Nanobody variants against a YdhG-like domain-containing protein

The target was a YdhG-like domain-containing protein from Alphaproteobacteria.

Target sequence: MGKTVDDYISGLPAWQASAAQALRADILATGEVVEAMKWGHPVFEAGGPVCLIKAFPKWMTFGFWRGVELKDLDARLGGDNPKMAFIKLSEGEAISAADVARLVRAGVALNREKGDPLKAK

Starting nanobody, numbered sequentially rather than by an antibody scheme: EVQLVESGGGLVQAGGSLRLSCAASGFTVSSHLMTWYRQAPGKEREWVAAIFSSGSTNYADSVKGRFTISRDNSKNTVYLQMNSLKPEDTAVYYCNVIAKSSSGRLRPYWGQGTQVTVSS

Folding the sequences together gives this model.
């Protein structure tokens, strides 16, 4: 029964489990988002989705629904999606707690300003 | 309210052993992912070991084979048995959980930490 973020992390290889838990802790420490499991991975919400953690076989991502608008804050945000952007993490790579908090707070502020990104026109 | 209290740190010679304890209150350790981290002066906090609700464990490569995480559910306590200690294991050790606050919001909780100093 893989129904919680704890359960999701328990199924990951050690390096991804440690990276995911560290990101999760820093995201939740902002006090601005609520954690959920959606689409098979962790999602963090404030007036709609803000960011996600998703593990792949050889890497993981820290992604933002309004990530294209956040690229000026962190050059690691990339991808081809017109609204979303992702930071790709390989084994041994990390994002500082300060950078995580800055990105999460900015994402929350964008949802406050522009509404739920899944409903925005 | 969730509270974590680490103990068992101290000064030990290289090759020695210590057992750290993390006494928990305000939640049940057996239903949560419990983690040990460490932080040396001037360095970022480093993940060390984790025990999942299932009882499964994971370790950082730097400690695998030397450290063992365990728990005693009747005492609501998590342990870190540290063997074959090296000077580079010198750090403040913290236990961590992500659990619900009294208001129901999930957030991280950290203990105050316990100092481990390994002399050569």

All structures and outcomes below are computed predictions, untested by experiment.

1. The first variant was Leu33→Lys + Thr35→His + Pro108→Ile. In CDR1, Leu33 lay against target Gln21 and hydrogen-bonded through its backbone to target Asp6, while Thr35 grazed Gln21. In CDR3, Pro108 rested on target Ala25, Leu28 and Ala29. Predicted binding under these changes was severely impaired. The nanobody could not be placed reliably, so no new contacts could be assigned. Crowding near Gln21 or loss of the proline's fit to a nonpolar patch may have contributed.

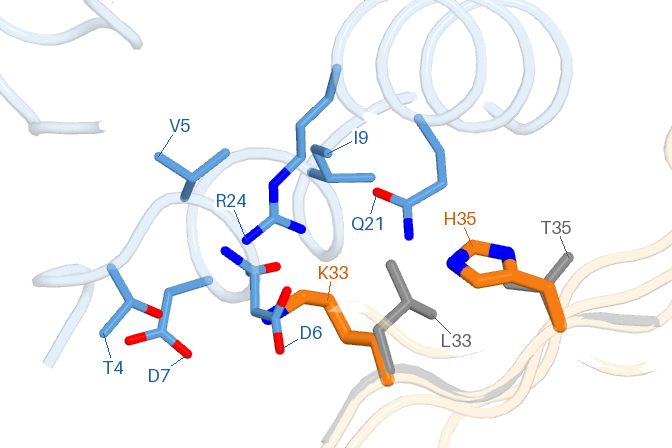
Leu33→Lys + Thr35→His overlaid on the baseline pose, with old side chains gray, new ones orange, and target residues, including Asp6, Ile9 and Gln21, blue. Each close-up shows one of several predicted models, with close polar atoms joined by dashes; some don't hold up in repeat predictions, and the text doesn't count them.

2. Leu33→Met + Leu106→Lys replaced the CDR1 leucine beside target Gln21 and a CDR3 leucine lying against target Glu35. According to the prediction, the pair made the binder better at holding the target, and it became the baseline. Met33 kept the backbone hydrogen bond and extended its packing to target Asp6 and Ile9. Lys106 formed a salt bridge with Glu35, despite the nearby positive charge of target Arg24. Methionine's flexible reach and lysine's complementary charge were both plausible sources of the gain.

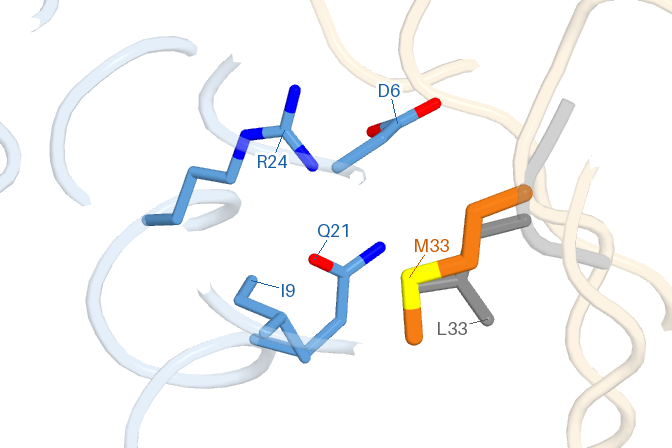
Leu33→Met beside target Asp6, Ile9, Gln21 and Arg24.

3. His32→Lys + Lys106→Arg + Arg107→Phe altered the salt-bridging lysine and two marginal contacts, CDR1 His32 with target Asp6 and CDR3 Arg107 with target Leu28. In simulations of the complex, this variant was predicted to bind far less favorably than the baseline. Arg106 kept the bridge, Lys32 stayed marginal and Phe107 reached target Ala29, while framework Trp47 lost contact with target Ala14. These modest differences did not explain so large a decline.

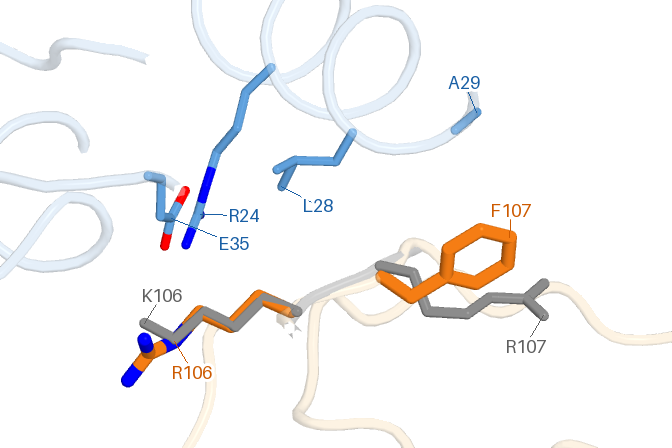
Lys106→Arg + Arg107→Phe with target Arg24, Leu28, Ala29 and Glu35.

4. Phe52→Ile + Lys106→Leu replaced a CDR2 ring covering target Ile9 and Ser10, and the lysine paired with target Glu35. The model suggested that this left affinity lower than before. Ile52 reached only Ser10, and Leu106 touched Glu35 without a salt bridge. Nearby contacts rearranged, with binder Met33 losing Ile9. Reduced nonpolar coverage and the missing charge pair could each have been costly.

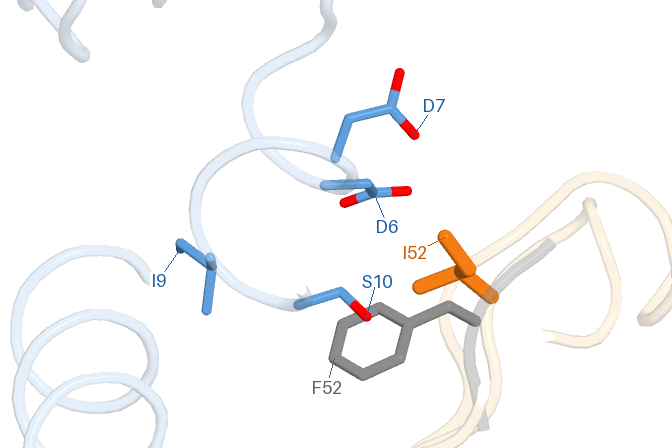
Phe52→Ile near target Asp6, Asp7, Ile9 and Ser10.

5. Asn96→Ser + Gly104→Pro + Arg105→Gln lay entirely in CDR3. Asn96 grazed target Gln21, Gly104 had no persistent contact, and Arg105 skimmed target Gly31 through Val34. After these changes, predicted affinity was higher, and all three were carried forward. Gln105 hydrogen-bonded to the backbone of Gly31 and lay against Val34, whereas Ser96 and Pro104 made no lasting contact. The glutamine may have suited this target loop, or the proline may have stiffened CDR3, but no change was tested alone.

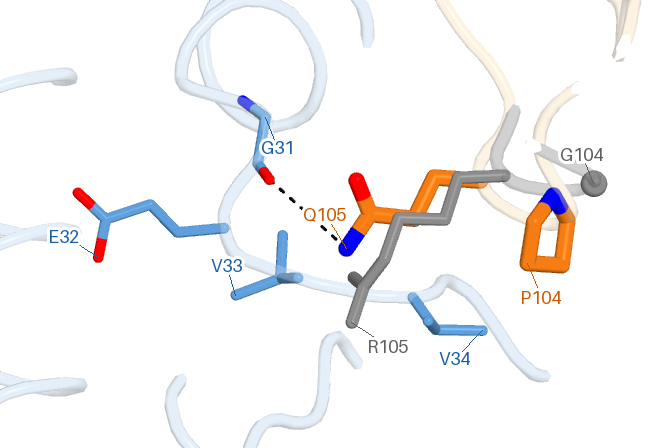
Gly104→Pro + Arg105→Gln alongside target Gly31, Glu32, Val33 and Val34.

6. His32→Glu + Asn58→Thr changed the histidine near target Asp6 and a CDR2 asparagine that touched target Ala14 and hydrogen-bonded to the backbone of target Leu12. Modelled binding under this pair was strongly impaired. Glu32 placed a negative charge near Asp6, and Thr58 lacked the hydrogen bond. Binder Met33 also lost its hold on Asp6, as did Trp47 on Ala14. Charge repulsion and threonine's shorter reach were both likely contributors.

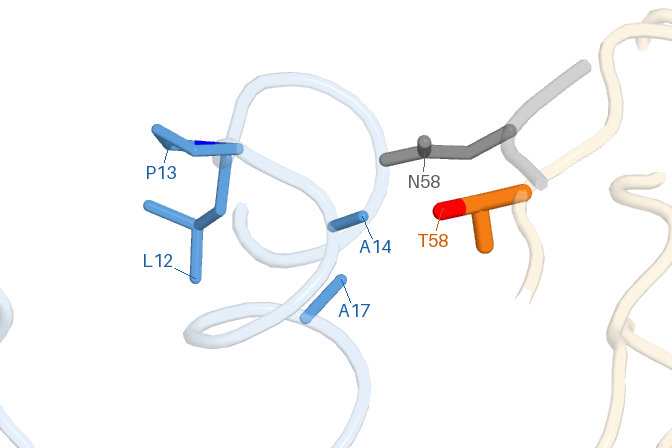
Asn58→Thr with target Leu12, Pro13, Ala14 and Ala17.

7. Thr35→Val + Gln105→Asn replaced the threonine at the fringe of target Gln21 and the glutamine bonded to target Gly31. According to the prediction, the binder was about as good at holding the target as before, and the baseline was kept. Val35 remained peripheral, the shorter Asn105 lost the hydrogen bond, and binder Trp47 traded target Ala14 for Ala17 and Gln21. The Gly31 bond therefore appeared dispensable, unless the other differences compensated for it.

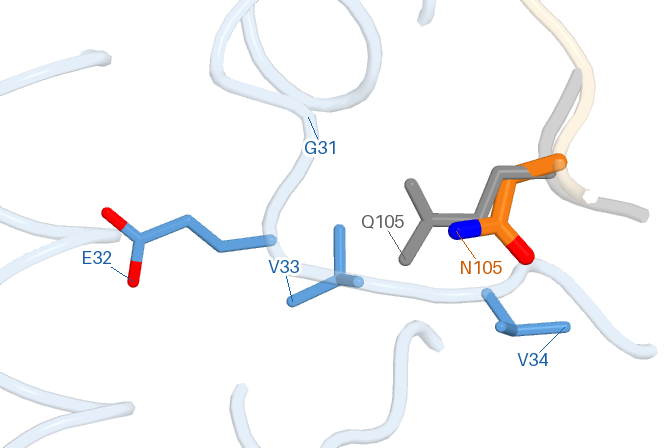
Gln105→Asn next to target Gly31, Glu32, Val33 and Val34.

8. Phe52→Leu + Gln105→Tyr exchanged the ring on target Ile9 and Ser10 and the glutamine on target Gly31 and Val34. In simulations, the variant's computed binding was much less favorable than the baseline's. The nanobody shifted, Leu52 had no persistent contact, and Tyr105 retained only Val34. Binder Met33 lost Ile9 and its bond to target Asp6, suggesting that the ring may have helped seat the neighboring CDR1.

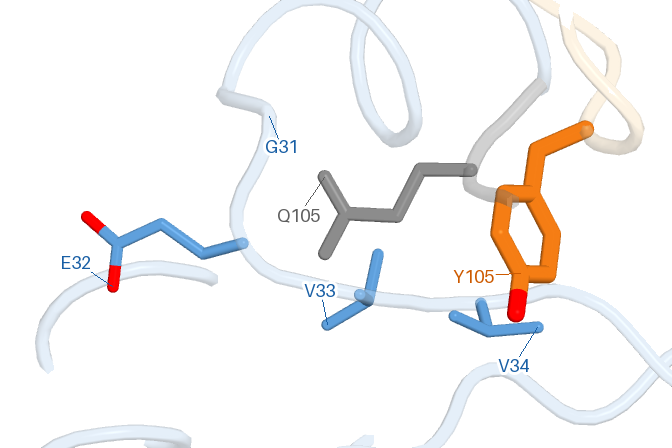
Gln105→Tyr beside target Gly31, Glu32, Val33 and Val34.

9. Phe52→Ser + Ile98→Leu changed the same ring and a CDR3 isoleucine nestled against Arg24, Ala25 and Leu28 on a target helix. The model suggested that this left affinity far lower than before. No dependable binding arrangement emerged. Serine offers little nonpolar surface and leucine branches differently from isoleucine, so two packing sites may have weakened together.

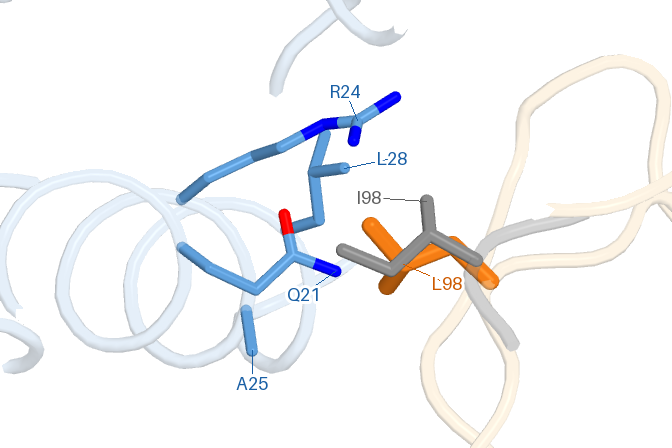
Ile98→Leu with target Gln21, Arg24, Ala25 and Leu28.

10. Ser31→Asp + Lys106→Tyr involved a CDR1 serine brushing target Asp6 and the lysine bridged to target Glu35. After these changes, computed affinity was much lower. Tyr106 touched Glu35 but could not pair with its charge, Asp31 made no lasting contact, and binder Met33 disengaged from Asp6. Besides the lost bridge, an added acid in CDR1 may have disfavored approach to that aspartate.

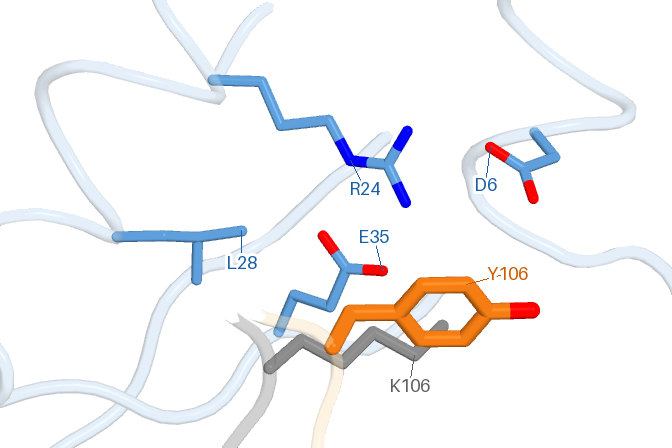
Lys106→Tyr with target Asp6, Arg24, Leu28 and Glu35.

11. Met33→Ile + Lys106→Tyr combined the same replacement opposite target Glu35 with a change to the methionine spanning target Asp6, Ile9 and Gln21. Predicted binding under this combination was impaired. In a shifted pose, Ile33 touched the same residues but lacked the backbone hydrogen bond, and binder Phe52 moved from Ile9 to target Ala17. The salt bridge was again absent, consistent with a preference for positive charge at binder position 106.

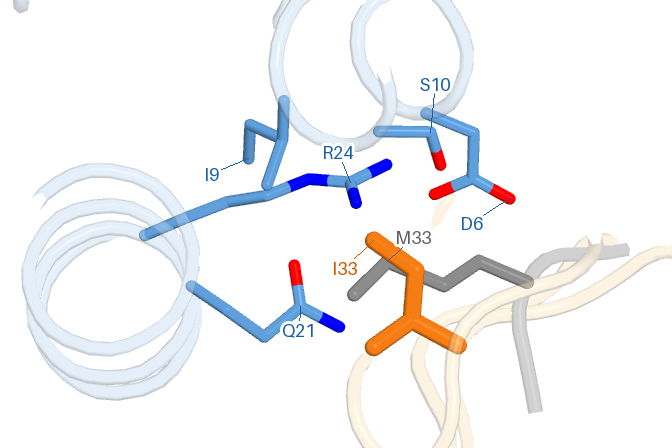
Met33→Ile among target Asp6, Ile9, Ser10, Gln21 and Arg24.

12. Ser31→Asn + Phe52→Leu altered the serine near target Asp6 and the ring over target Ile9 and Ser10. According to the prediction, this made the binder much worse at holding the target. The nanobody moved, placing Leu52 on target Ala17 and leaving Asn31 without a stable partner. Binder Lys106 gained a salt bridge to Asp6, but Met33 lost its contacts there. Both Leu52 variants thus changed pose, supporting a positioning role for phenylalanine.

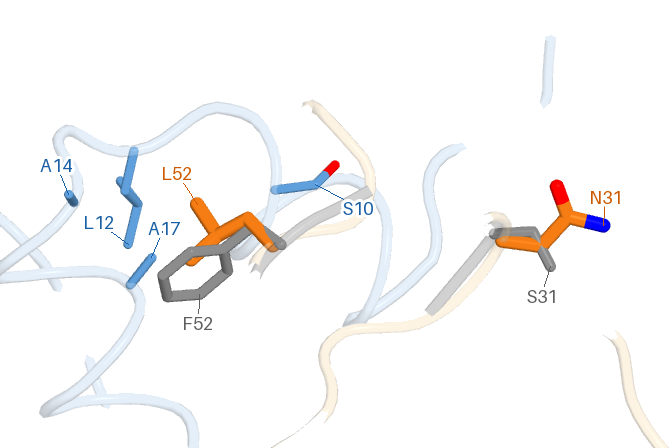
Ser31→Asn + Phe52→Leu, with the baseline overlaid on the variant's pose, near target Ser10, Leu12, Ala14 and Ala17.

13. Ser54→Asp + Ser103→Gly replaced serines in CDR2 and CDR3, neither in sustained contact with the target. In simulations, the variant was predicted to bind more favorably than the baseline, and it took the baseline's place. Neither new residue engaged the target, so contacts did not explain the gain. An indirect effect on loop shape or overall charge was possible.

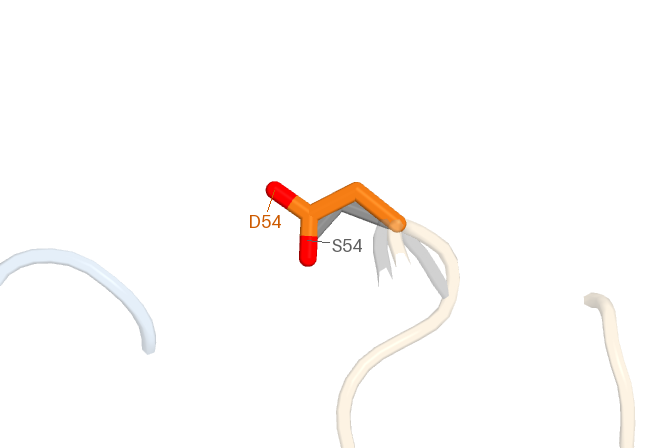
Ser54→Asp, with no target residue near enough to be drawn.

14. Met33→Gln + Ile98→Val changed the methionine on target Asp6, Ile9 and Gln21 and the isoleucine on target Arg24, Ala25 and Leu28. The model suggested that this left affinity much lower than before. The complex was too uncertain for contacts to be read. A more polar side chain at one site and a smaller one at the other probably weakened nonpolar packing.

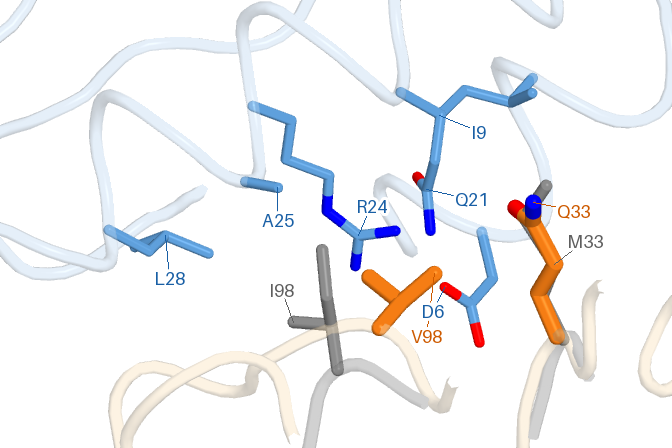
Met33→Gln + Ile98→Val overlaid on the baseline pose, with target Asp6, Ile9, Gln21, Arg24, Ala25 and Leu28.

15. Tyr59→Phe + Ile98→Ser affected a CDR2 tyrosine in glancing contact with target Ala14 and the isoleucine on the target helix. After these changes, expected affinity was far lower. The prediction did not settle on a reliable pose. Small, polar serine was the likelier cause, since it could hardly cover target Ala25 and Leu28, though its effect was not isolated.

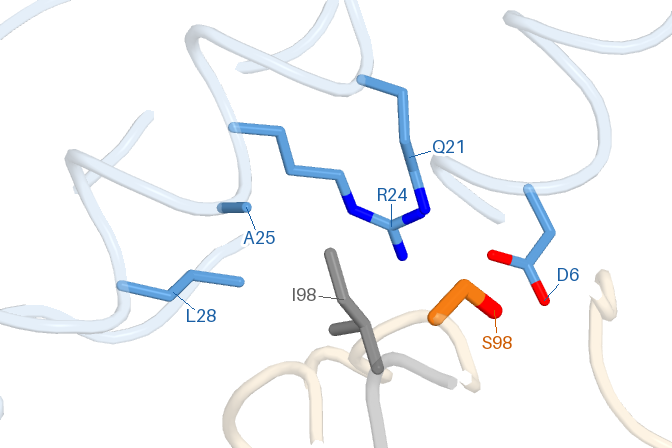
Ile98→Ser overlaid on the baseline pose, facing target Gln21, Arg24, Ala25 and Leu28.

16. His32→Leu + Ile98→Pro replaced the histidine bordering target Asp6 and the same helix-facing isoleucine. Computed binding under this pair was severely impaired. As with every replacement of Ile98, the nanobody's placement was uncertain. Proline may have both reduced packing and distorted the CDR3 backbone, while the role of Leu32 remained unknown.

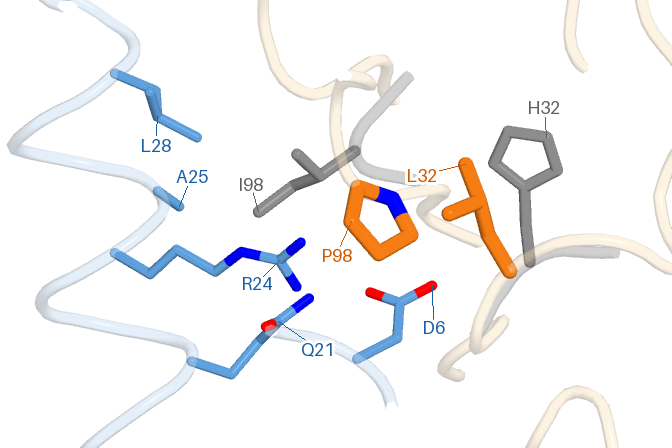
His32→Leu + Ile98→Pro overlaid on the baseline pose, near target Asp6, Arg24, Ala25 and Leu28.

17. His32→Val + Met33→Gln changed adjacent CDR1 residues, one grazing target Asp6 and the other spanning target Asp6, Ile9 and Gln21. According to the prediction, the binder became far worse at holding the target. Val32 stayed marginal, and Gln33 kept the backbone hydrogen bond but lay only against Gln21. That bond alone seemed insufficient, with methionine's nonpolar reach toward Ile9 probably important, although losing His32 may also have mattered.

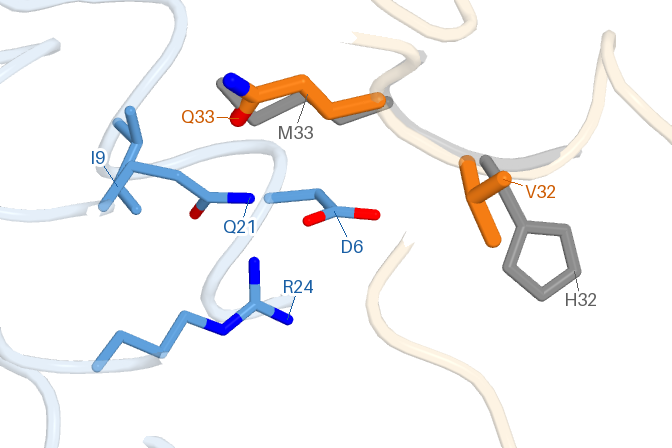
His32→Val + Met33→Gln beside target Asp6, Ile9, Gln21 and Arg24.

18. Phe52→Gln + Tyr59→Phe altered the ring on target Ile9 and Ser10 and the tyrosine near target Ala14. In simulations, this variant's predicted binding was far less favorable than the baseline's. Gln52 retained only Ser10, and Phe59 stayed peripheral. Binder Met33 and Asn58 lost their hydrogen bonds, while framework Arg45 gained a salt bridge to target Asp26. Every replacement of Phe52 had lost its Ile9 contact, suggesting that the aromatic ring was needed to reach it.

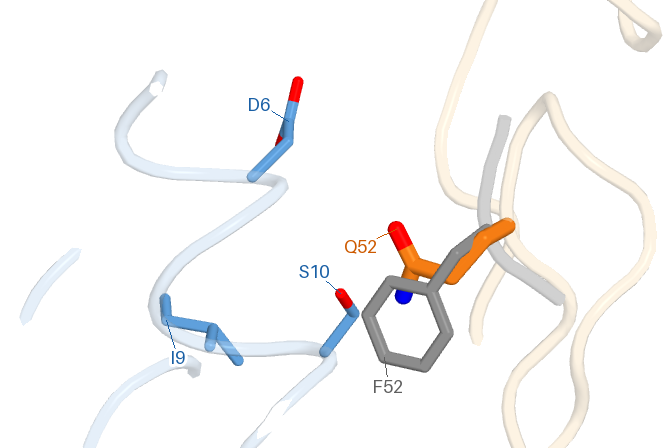
Phe52→Gln with target Asp6, Ile9 and Ser10.

The best design was variant 13, carrying Leu33→Met + Ser54→Asp + Asn96→Ser + Ser103→Gly + Gly104→Pro + Arg105→Gln + Leu106→Lys. Its predicted binding was far better than that of the starting nanobody, and its interface was modelled with confidence.

Final sequence: EVQLVESGGGLVQAGGSLRLSCAASGFTVSSHMMTWYRQAPGKEREWVAAIFSDGSTNYADSVKGRFTISRDNSKNTVYLQMNSLKPEDTAVYYCSVIAKSSGPQKRPYWGQGTQVTVSS

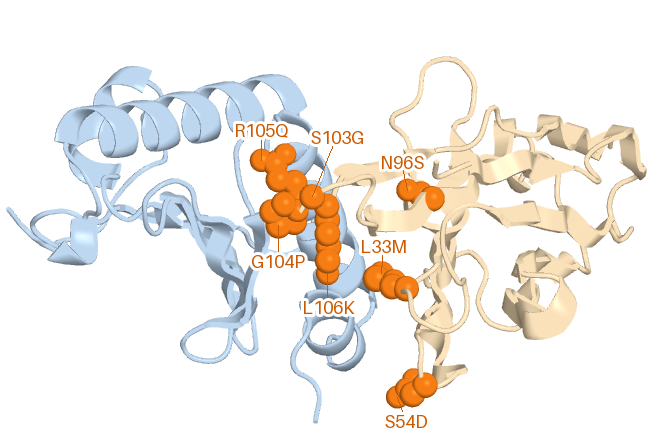
The whole final complex, with the target pale blue, the binder pale orange, and side chains that differ from the start as orange spheres.

Overall, the predictions favored nonpolar side chains fitted to the target's helices. On the binder, these were a long, flexible Met33 across target Asp6, Ile9 and Gln21, an aromatic Phe52 over target Ile9 and Ser10, and Ile98 and Pro108 around target Ala25 and Leu28. Framework Trp47, never varied, covered target Ala14 and Ser18. Polar contacts flanked this core, with a positive Lys106 paired to target Glu35 and the amides of Asn58 and Gln105 bonded to the target backbone, the latter apparently less critical.

The predictions disfavored variants that reshaped Ile98, removed the Phe52 ring, made position 33 polar, removed the charge at 106, or put acids at binder positions 31 or 32 near target Asp6. New salt bridges elsewhere did not rescue variants with disrupted packing. Because changes were always made in groups, these preferences for individual positions remain inferences.